A nanobody against Brevibacillus FliW, change by change

The target is the flagellar assembly factor FliW from Brevibacillus, possibly a single domain of it: MTQSQAIQSMELSFPDGVPGFPQLSRFQMTQEEAGQPFFSLKSLEDEQVGFWMIDPFPFFPQYEFTLAEAVKKQLQIEEGTPLSVRTVITVRNEGDVTVNLKAPIIINEEKALAKQVILNDENYGIRQPLFQRPKAASE

The starting design is a nanobody: EVQLVESGGGLVQTGDSLRLSCAASGSISDAESVAWFRQAPGKQRELVARVQDKVALIYADFAKVRFTISRDTAKQTVYLQMSSLRPEDTAVYYCAVRLDGRRYWGQGTQVTVSS

Predicted starting complex, target first:
Amino acid sequence: MTQSQAIQSMELSFPDGVPGFPQLSRFQMTQEEAGQPFFSLKSLEDEQVGFWMIDPFPFFPQYEFTLAEAVKKQLQIEEGTPLSVRTVITVRNEGDVTVNLKAPIIINEEKALAKQVILNDENYGIRQPLFQRPKAASE
Amino acid sequence: EVQLVESGGGLVQTGDSLRLSCAASGSISDAESVAWFRQAPGKQRELVARVQDKVALIYADFAKVRFTISRDTAKQTVYLQMSSLRPEDTAVYYCAVRLDGRRYWGQGTQVTVSS
């Protein structure tokens, strides 16, 4: 493994699909700009289905959750398995971006397996602001 | 209650490697997670890597290629192997453990990477 192989795009299998699209199991994840925590996830089976994602950890340092045993089995997680975490974002306008912290996408990159997991933790919402919103100066 | 002491930081040059160690004063074998965080001047503390549930290694994206978290359960020690260091990796690195629902922090070790 070398640093010169920063993954720009990779195919991921979602064996159970994603919530809302259980039939779509093949997606392509792309890092949109090298070294930046922004990604797209596009279905290879339905061109109209795609999501924007981030690496949440630079923005939410305390973001932490346990993984259910069923998830670990589905993603073939063994001792020492490296995982990546991505969270879906919604862009409504410049500066109005929210993050779905309730449903992280857990990725075993070595196996190219992924699952969007819905957390039971009430502290994480589906519309968490990514940036501090500007004060309503236009009003 | 556990105390955590980090070591292994220092001044290095771009491209160097470092291994950070975190020694725990008591057993962390049953910890829900053990992790490394870092904090650069003027920035929030951010996750580098975490061992979740003793088995899964969760990395922030910037770390997933260049850094490796590991642990030695016999020594109650957590490691962070850092390679291909860059000036933007300059930060205080903190060890963290979640045990019985509480998070414990070390005092941190400074890593400075010169260009």
């Amino acid at each position: 493994m070398t640093q010169s192989q920063a993954i720009q795009s990779m195919e991921l299998s979602f064996p159970d699909g994603v919530p809302g699209f259980p039939q779509l199991s093949r997606f392509q994840m792309t890092q949109e700009e090298a070294g930046q925590p922004f990604f797209s996830l596009k279905s290879l089976e339905d061109e109209q289905v795609g999501f924007w994602m981030i690496d949440p950890f630079p923005f939410f340092p305390q973001y932490e959750f346990t993984l259910a045993e069923a998830v670990k089995k589905q993603l073939q997680i063994e001792e020492g398995t490296p995982l990546s975490v991505r969270t879906v974002i919604t862009v409504r306008n410049e500066g109005d971006v929210t993050v779905n912290l309730k449903a992280p996408i857990i990725i075993n990159e070595e196996k190219a397996l992924a699952k969007q997991v819905i957390l039971n933790d009430e502290n994480y919402g589906i519309r968490q602001p990514l940036f501090q919103r500007p004060k309503a100066a236009s009003e | 209650e556990v105390q955590l002491v980090e070591s292994g930081g220092g001044l290095v040059q771009t491209g160097d490697s470092l291994r950070l160690s975190c020694a725990a004063s008591g057993s962390i074998s049953d910890a829900e997670s053990v992790a490394w965080f870092r904090q650069a001047p003027g920035k929030q503390r951010e996750l580098v890597a975490r061992v979740q549930d003793k088995v899964a290694l969760i990395y922030a994206d910037f770390a997933k290629v260049r850094f490796t978290i590991s642990r030695d359960t016999a020594k109650q020690t957590v490691y962070l192997q850092m390679s291909s260091l860059r000036p933007e990796d300059t930060a205080v690195y903190y060890c963290a453990v979640r045990l019985d629902g509480r998070r414990y922090w070390g005092q941190g070790t400074q890593v400075t990477v010169s260009s």

Every structure and outcome here is a computed prediction, and none draws on a binding measurement. Residues are numbered sequentially along each chain, not by an antibody scheme, and changes are always in the binder.

The starting design sits with CDR2 along a target loop and strand, where its V55, L57 and Y59 form backbone hydrogen bonds with target G80, T81 and L83. Binder S33, R50, R98 and R103 gather around target E64, while binder L47 and I58 rest on target F57. Binder D53, D61 and K64 form salt bridges with target K72, R86 and E109, respectively. This design is the first running best, against which a candidate is judged.

Candidate 1. V55R+A56I+Y59M is predicted to be harmful. These CDR2 positions originally touch target E79, L83 and P82, respectively, but the candidate has no reliable pose. Larger side chains at 55 and 56 may crowd the backbone pairing, though no single change can be blamed.

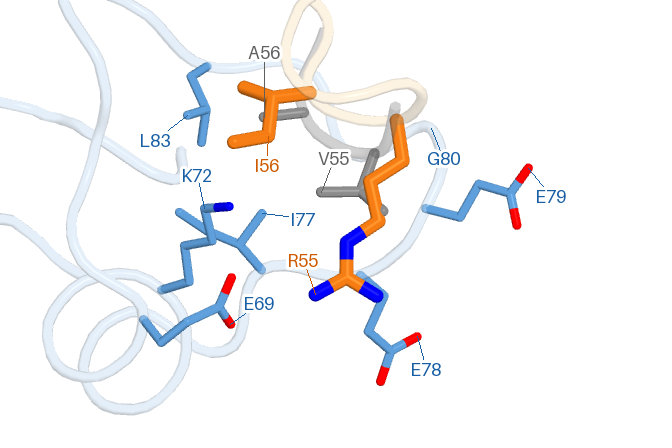
V55R and A56I near target K72, E79, G80 and L83, with old side chains gray, new ones orange and target residues blue. In every panel, a dashed line is a polar contact in that particular model; a bond that most other predictions lack is treated as absent in the text.

Candidate 2. For K54L+A56L+L57V, the predicted effect is harmful. Binder K54 only grazes target E79, whereas A56 and L57 lie against the target's G80 to L83 stretch. With all three replaced, the binder cannot be placed with confidence, so their effects remain entangled.

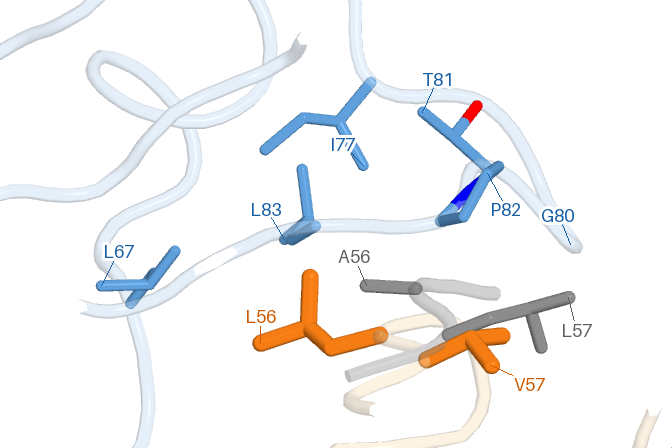
L57V and A56L beside target G80, T81, P82 and L83.

Candidate 3. K54N is predicted to be very helpful and becomes the running best. Asparagine, like lysine, only brushes target E79. Binder I58 gains contact with target V85, while binder Y59 leaves target P82 and binder R98 loses its salt bridge to target E64. These shifts do not explain so large a gain.

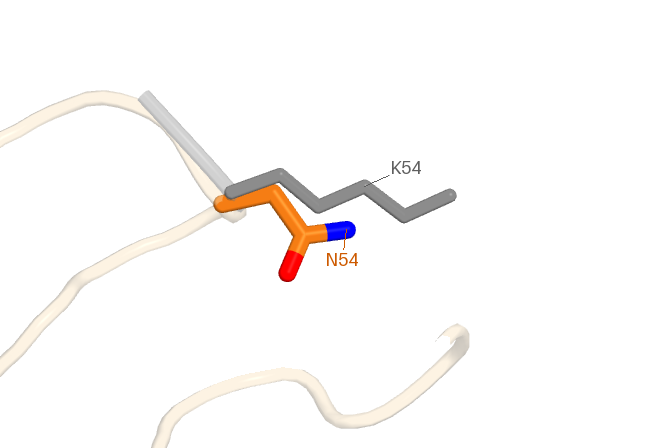
K54N, with no target residue close enough to be drawn.

Candidate 4. V55L is predicted to be harmful. Leucine keeps valine's contacts with target K72, E79 and G80 and adds E78. However, binder L57, I58 and D61 lose contacts with target T81, V85 and R86, respectively, so the longer side chain may unsettle its neighbours in this setting.

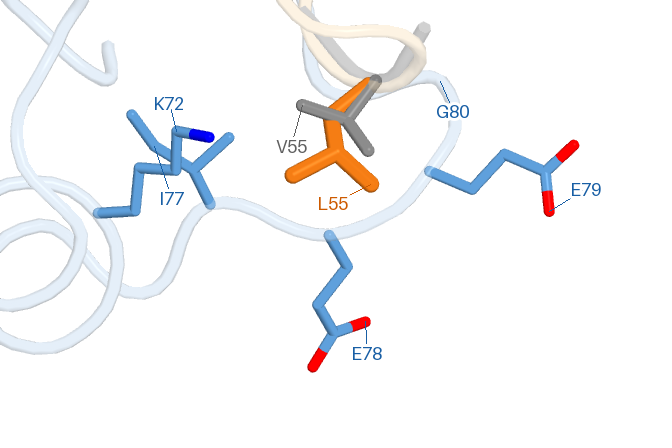
V55L among target K72, E78, E79 and G80.

Candidate 5. A56G, predicted to be helpful, is carried forward. Alanine presses on target L83, while glycine only skims I77, T81 and L83. Binder E32, Q52 and V55 now reach target T66, F65 and I77, although salt bridges to target K72 and R86 are lost. Removing the methyl group probably lets CDR2 settle closer.

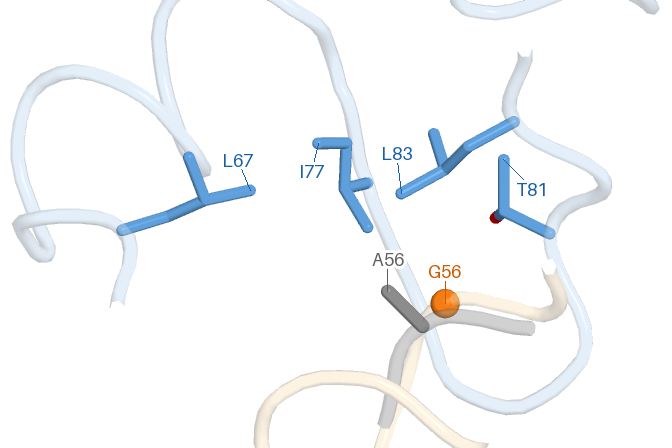
A56G near target L67, I77, T81 and L83.

Candidate 6. R98K, in CDR3, is predicted to be harmful. Arginine's salt bridge to target E64 is present again in the running best, and lysine touches E64 without forming one. Binder Q52 also loses its packing on target F65. The two positive side chains may differ in fit, but the bridge comes and goes between designs, making it an uncertain explanation.

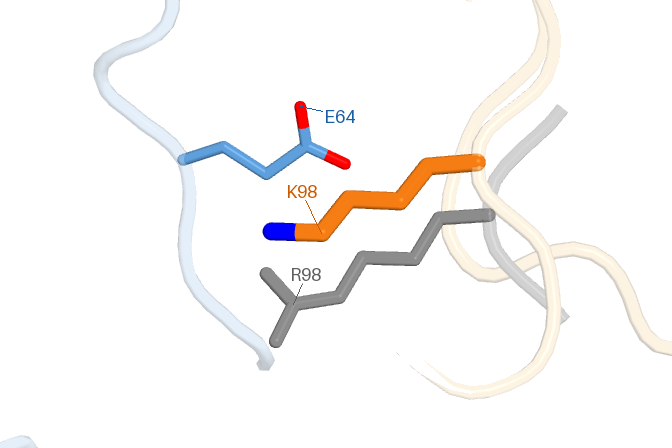
R98K beside target E64.

Candidate 7. Together, S29D+Q52L+V55L is predicted to be helpful, giving a new running best. Binder position 29, in CDR1, has no lasting target contact either way. At 52, leucine gives up glutamine's hydrogen bond to the backbone of target F65 but packs on both F65 and L67, a plausible hydrophobic match. Binder L55 keeps valine's contacts, and binder D53 regains its salt bridge to target K72. No change earns the credit alone, and V55L by itself was unfavorable on an earlier design.

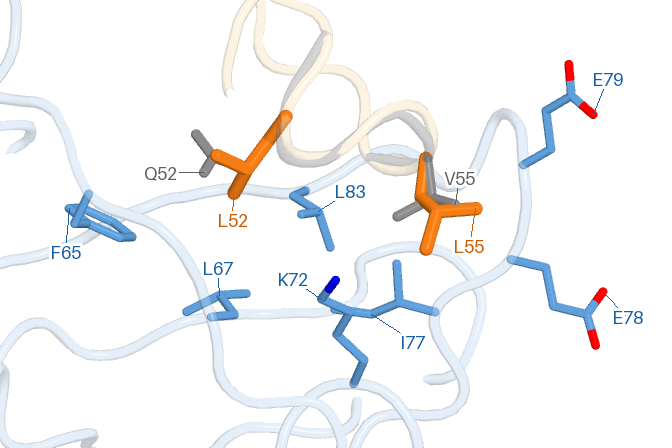
V55L and Q52L near target F65, L67, I77, E78 and E79.

Candidate 8. D53Y is predicted to be very harmful. The aspartate touches target T66, hydrogen-bonds to the backbone of L67 and pairs with K72, whereas tyrosine yields no dependable pose. A bulky, neutral ring probably fits poorly in a spot suited to a small hydrogen-bond acceptor.

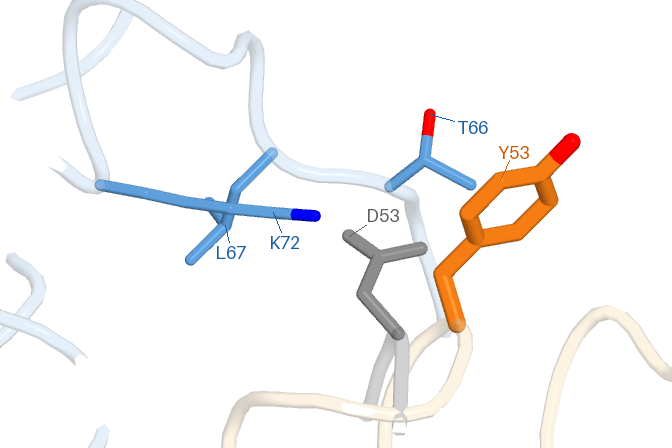
D53Y beside target T66, L67 and K72.

Candidate 9. With R103E, the predicted effect is strongly harmful. This CDR3 arginine hydrogen-bonds to target Q62 and forms a salt bridge with E64. Glutamate loses those bonds and puts a negative charge beside E64, likely turning attraction into repulsion. A new contact between binder W105 and target Q62 does not compensate.

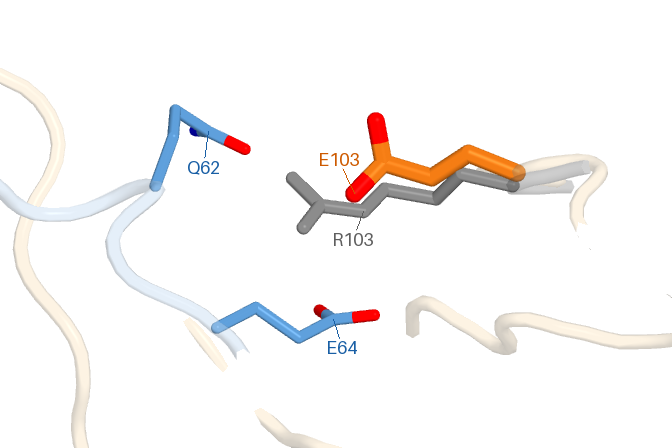
R103E near target Q62 and E64.

Candidate 10. G56R is predicted to be severely harmful. Glycine lies lightly against target I77, E78, T81 and L83, and with arginine no convincing complex emerges. Since even alanine fares worse than glycine, lack of room is the likely cause.

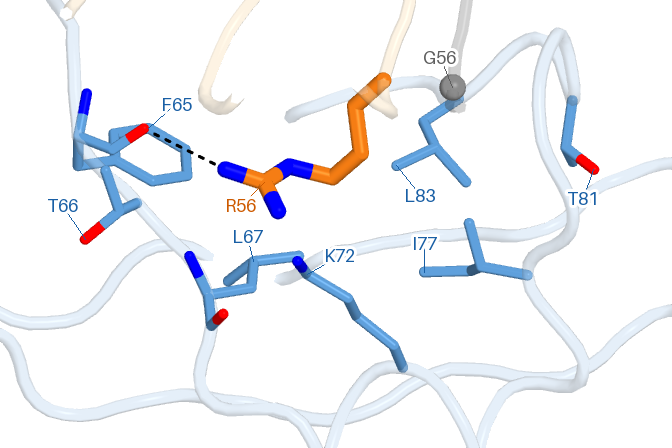
G56R among target L67, I77, T81 and L83.

Candidate 11. R103S is predicted to be harmful. Serine makes no stable target contact, forfeiting arginine's bonds to target Q62 and E64. The penalty is milder than with glutamate, which suggests that losing the bonds costs something and adding a like charge costs more.

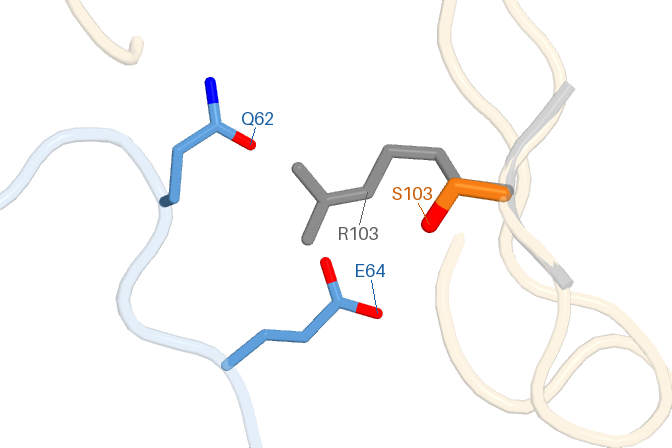
R103S near target Q62 and E64.

Candidate 12. The prediction for R50K+L55R+G56N is very harmful. Binder R50 pairs with target E64, and L55 and G56 lie along the target loop around I77 and E78; afterwards the pose is uncertain. Filling the tight space at 56 is a plausible cause, but it is not isolated here.

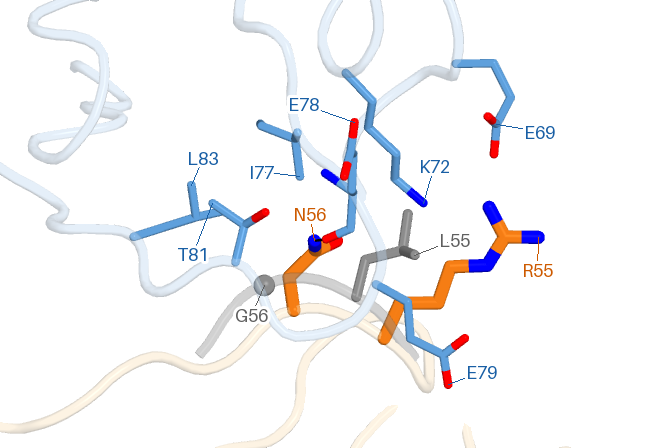
L55R and G56N near target I77, E78, E79 and L83.

Candidate 13. R50W+N54T+L57H is predicted to be highly harmful, and no trustworthy pose remains. Tryptophan removes a charged partner of target E64, histidine replaces the leucine resting on target G80, and threonine alters a position that hardly meets the target. Their shares cannot be separated.

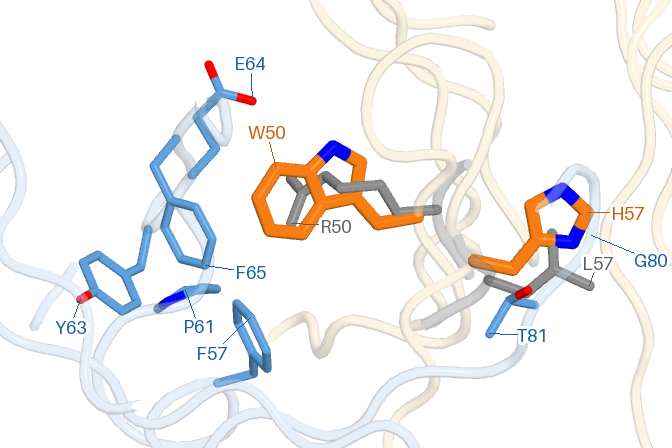
R50W and L57H near target Y63, E64, G80 and T81.

Candidate 14. L57Q is predicted to be very harmful. Glutamine retains leucine's packing on target G80 and its backbone hydrogen bonds with T81 and L83, so the contacts do not explain the loss. Leucine's shape or hydrophobicity may help support this part of CDR2.

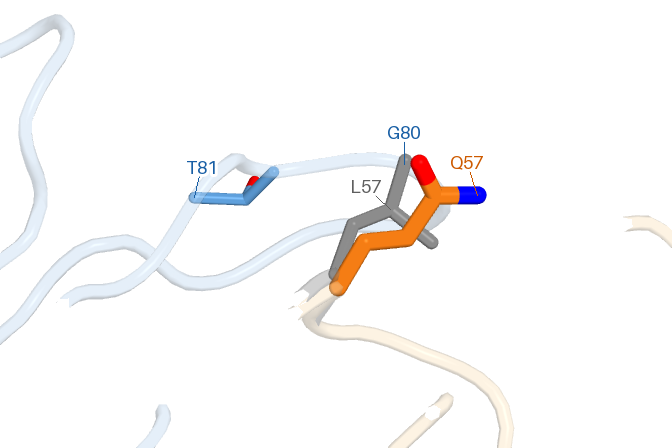
L57Q beside target G80 and T81.

Candidate 15. For L52I+N54S+R98K, the prediction is strongly harmful. Isoleucine at 52 keeps target F65 but loses L67, perhaps because it branches closer to the backbone. Serine at 54 still just grazes target E79. Lysine at 98 forms a salt bridge to target E64 that arginine currently lacks, while binder R103 loses its bond to the backbone of target Q62. An added salt bridge does not guarantee a better design.

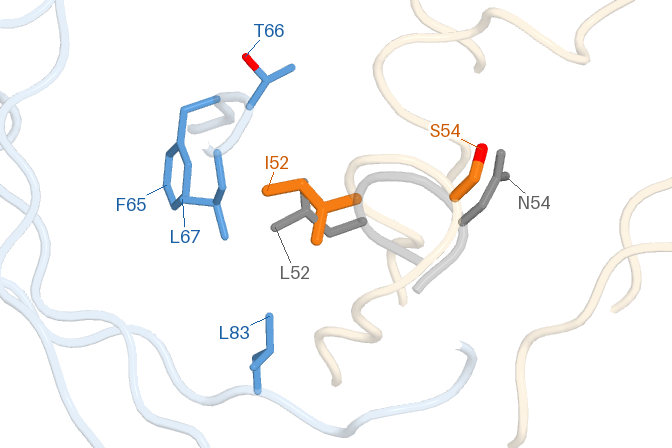
L52I and N54S near target F65, T66, L67 and L83.

Candidate 16. R50S+L57I+R103H is predicted to be very harmful, with no credible placement on the target. It removes two of the arginines serving target E64 and reshapes the side chain over target G80. Other single changes at 57 and 103 are also unfavorable, so several losses may add up.

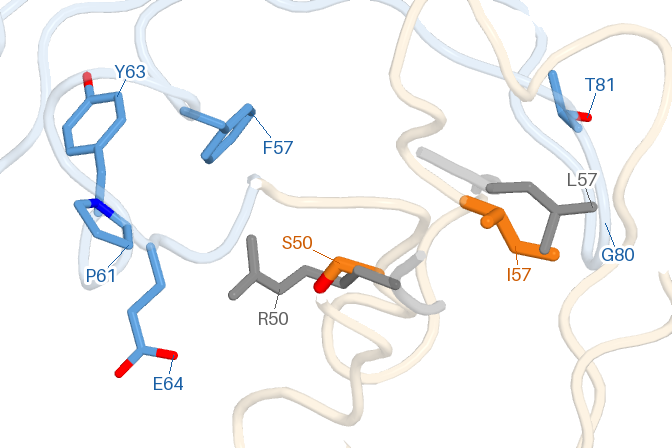
L57I and R50S near target Y63, E64, G80 and T81.

Candidate 17. V34L+R50K+L99I is predicted to be helpful and is kept. Binder positions 34, in CDR1, and 99, in CDR3, make no persistent target contact before or after. Lysine at 50 preserves the salt bridge to target E64 and adds a hydrogen bond to the backbone of Y63. That bond may explain the gain, though the other changes could act through the binder's own structure.

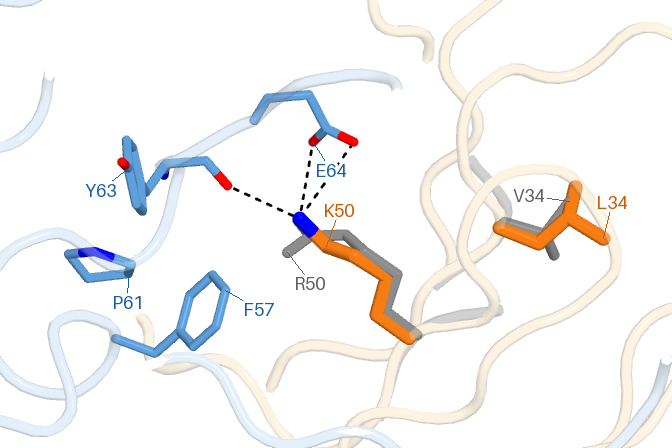
R50K and V34L near target F57, P61, Y63 and E64.

The best design overall is candidate 17, which carries S29D+V34L+R50K+Q52L+K54N+V55L+A56G+L99I. It is predicted to be far better than the start, with a confidently modelled interface.

Its sequence is: EVQLVESGGGLVQTGDSLRLSCAASGSIDDAESLAWFRQAPGKQRELVAKVLDNLGLIYADFAKVRFTISRDTAKQTVYLQMSSLRPEDTAVYYCAVRIDGRRYWGQGTQVTVSS

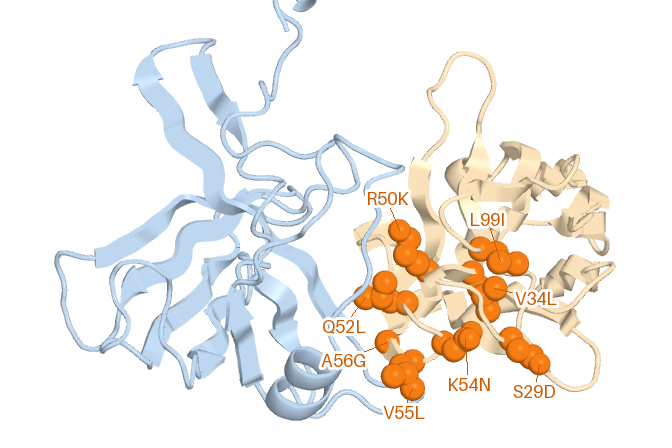
The whole final complex, with the target pale blue, the binder pale orange and side chains that differ from the start as orange spheres.

For this target, the predictions favor a CDR2 that pairs its backbone with target G80, T81 and L83, with glycine at binder 56 and leucine at 57. They favor aspartate at binder 53, facing the target's L67 backbone and K72, and asparagine over lysine at 54, for reasons the contacts leave open. Leucines at binder 52 and 55 cover target F65, L67 and I77, though their support comes only from a combined change. Binder F37, L47 and I58, never varied, supply hydrophobic contact around target F57, P61 and V85.

Around target E64, the predictions favor positive side chains: arginine at binder 103, which also bonds to target Q62, arginine at 98, and lysine at 50 as part of the final combination. They argue against bulk at binder 53 or 56, glutamine at 57, and an acidic or short side chain at 103.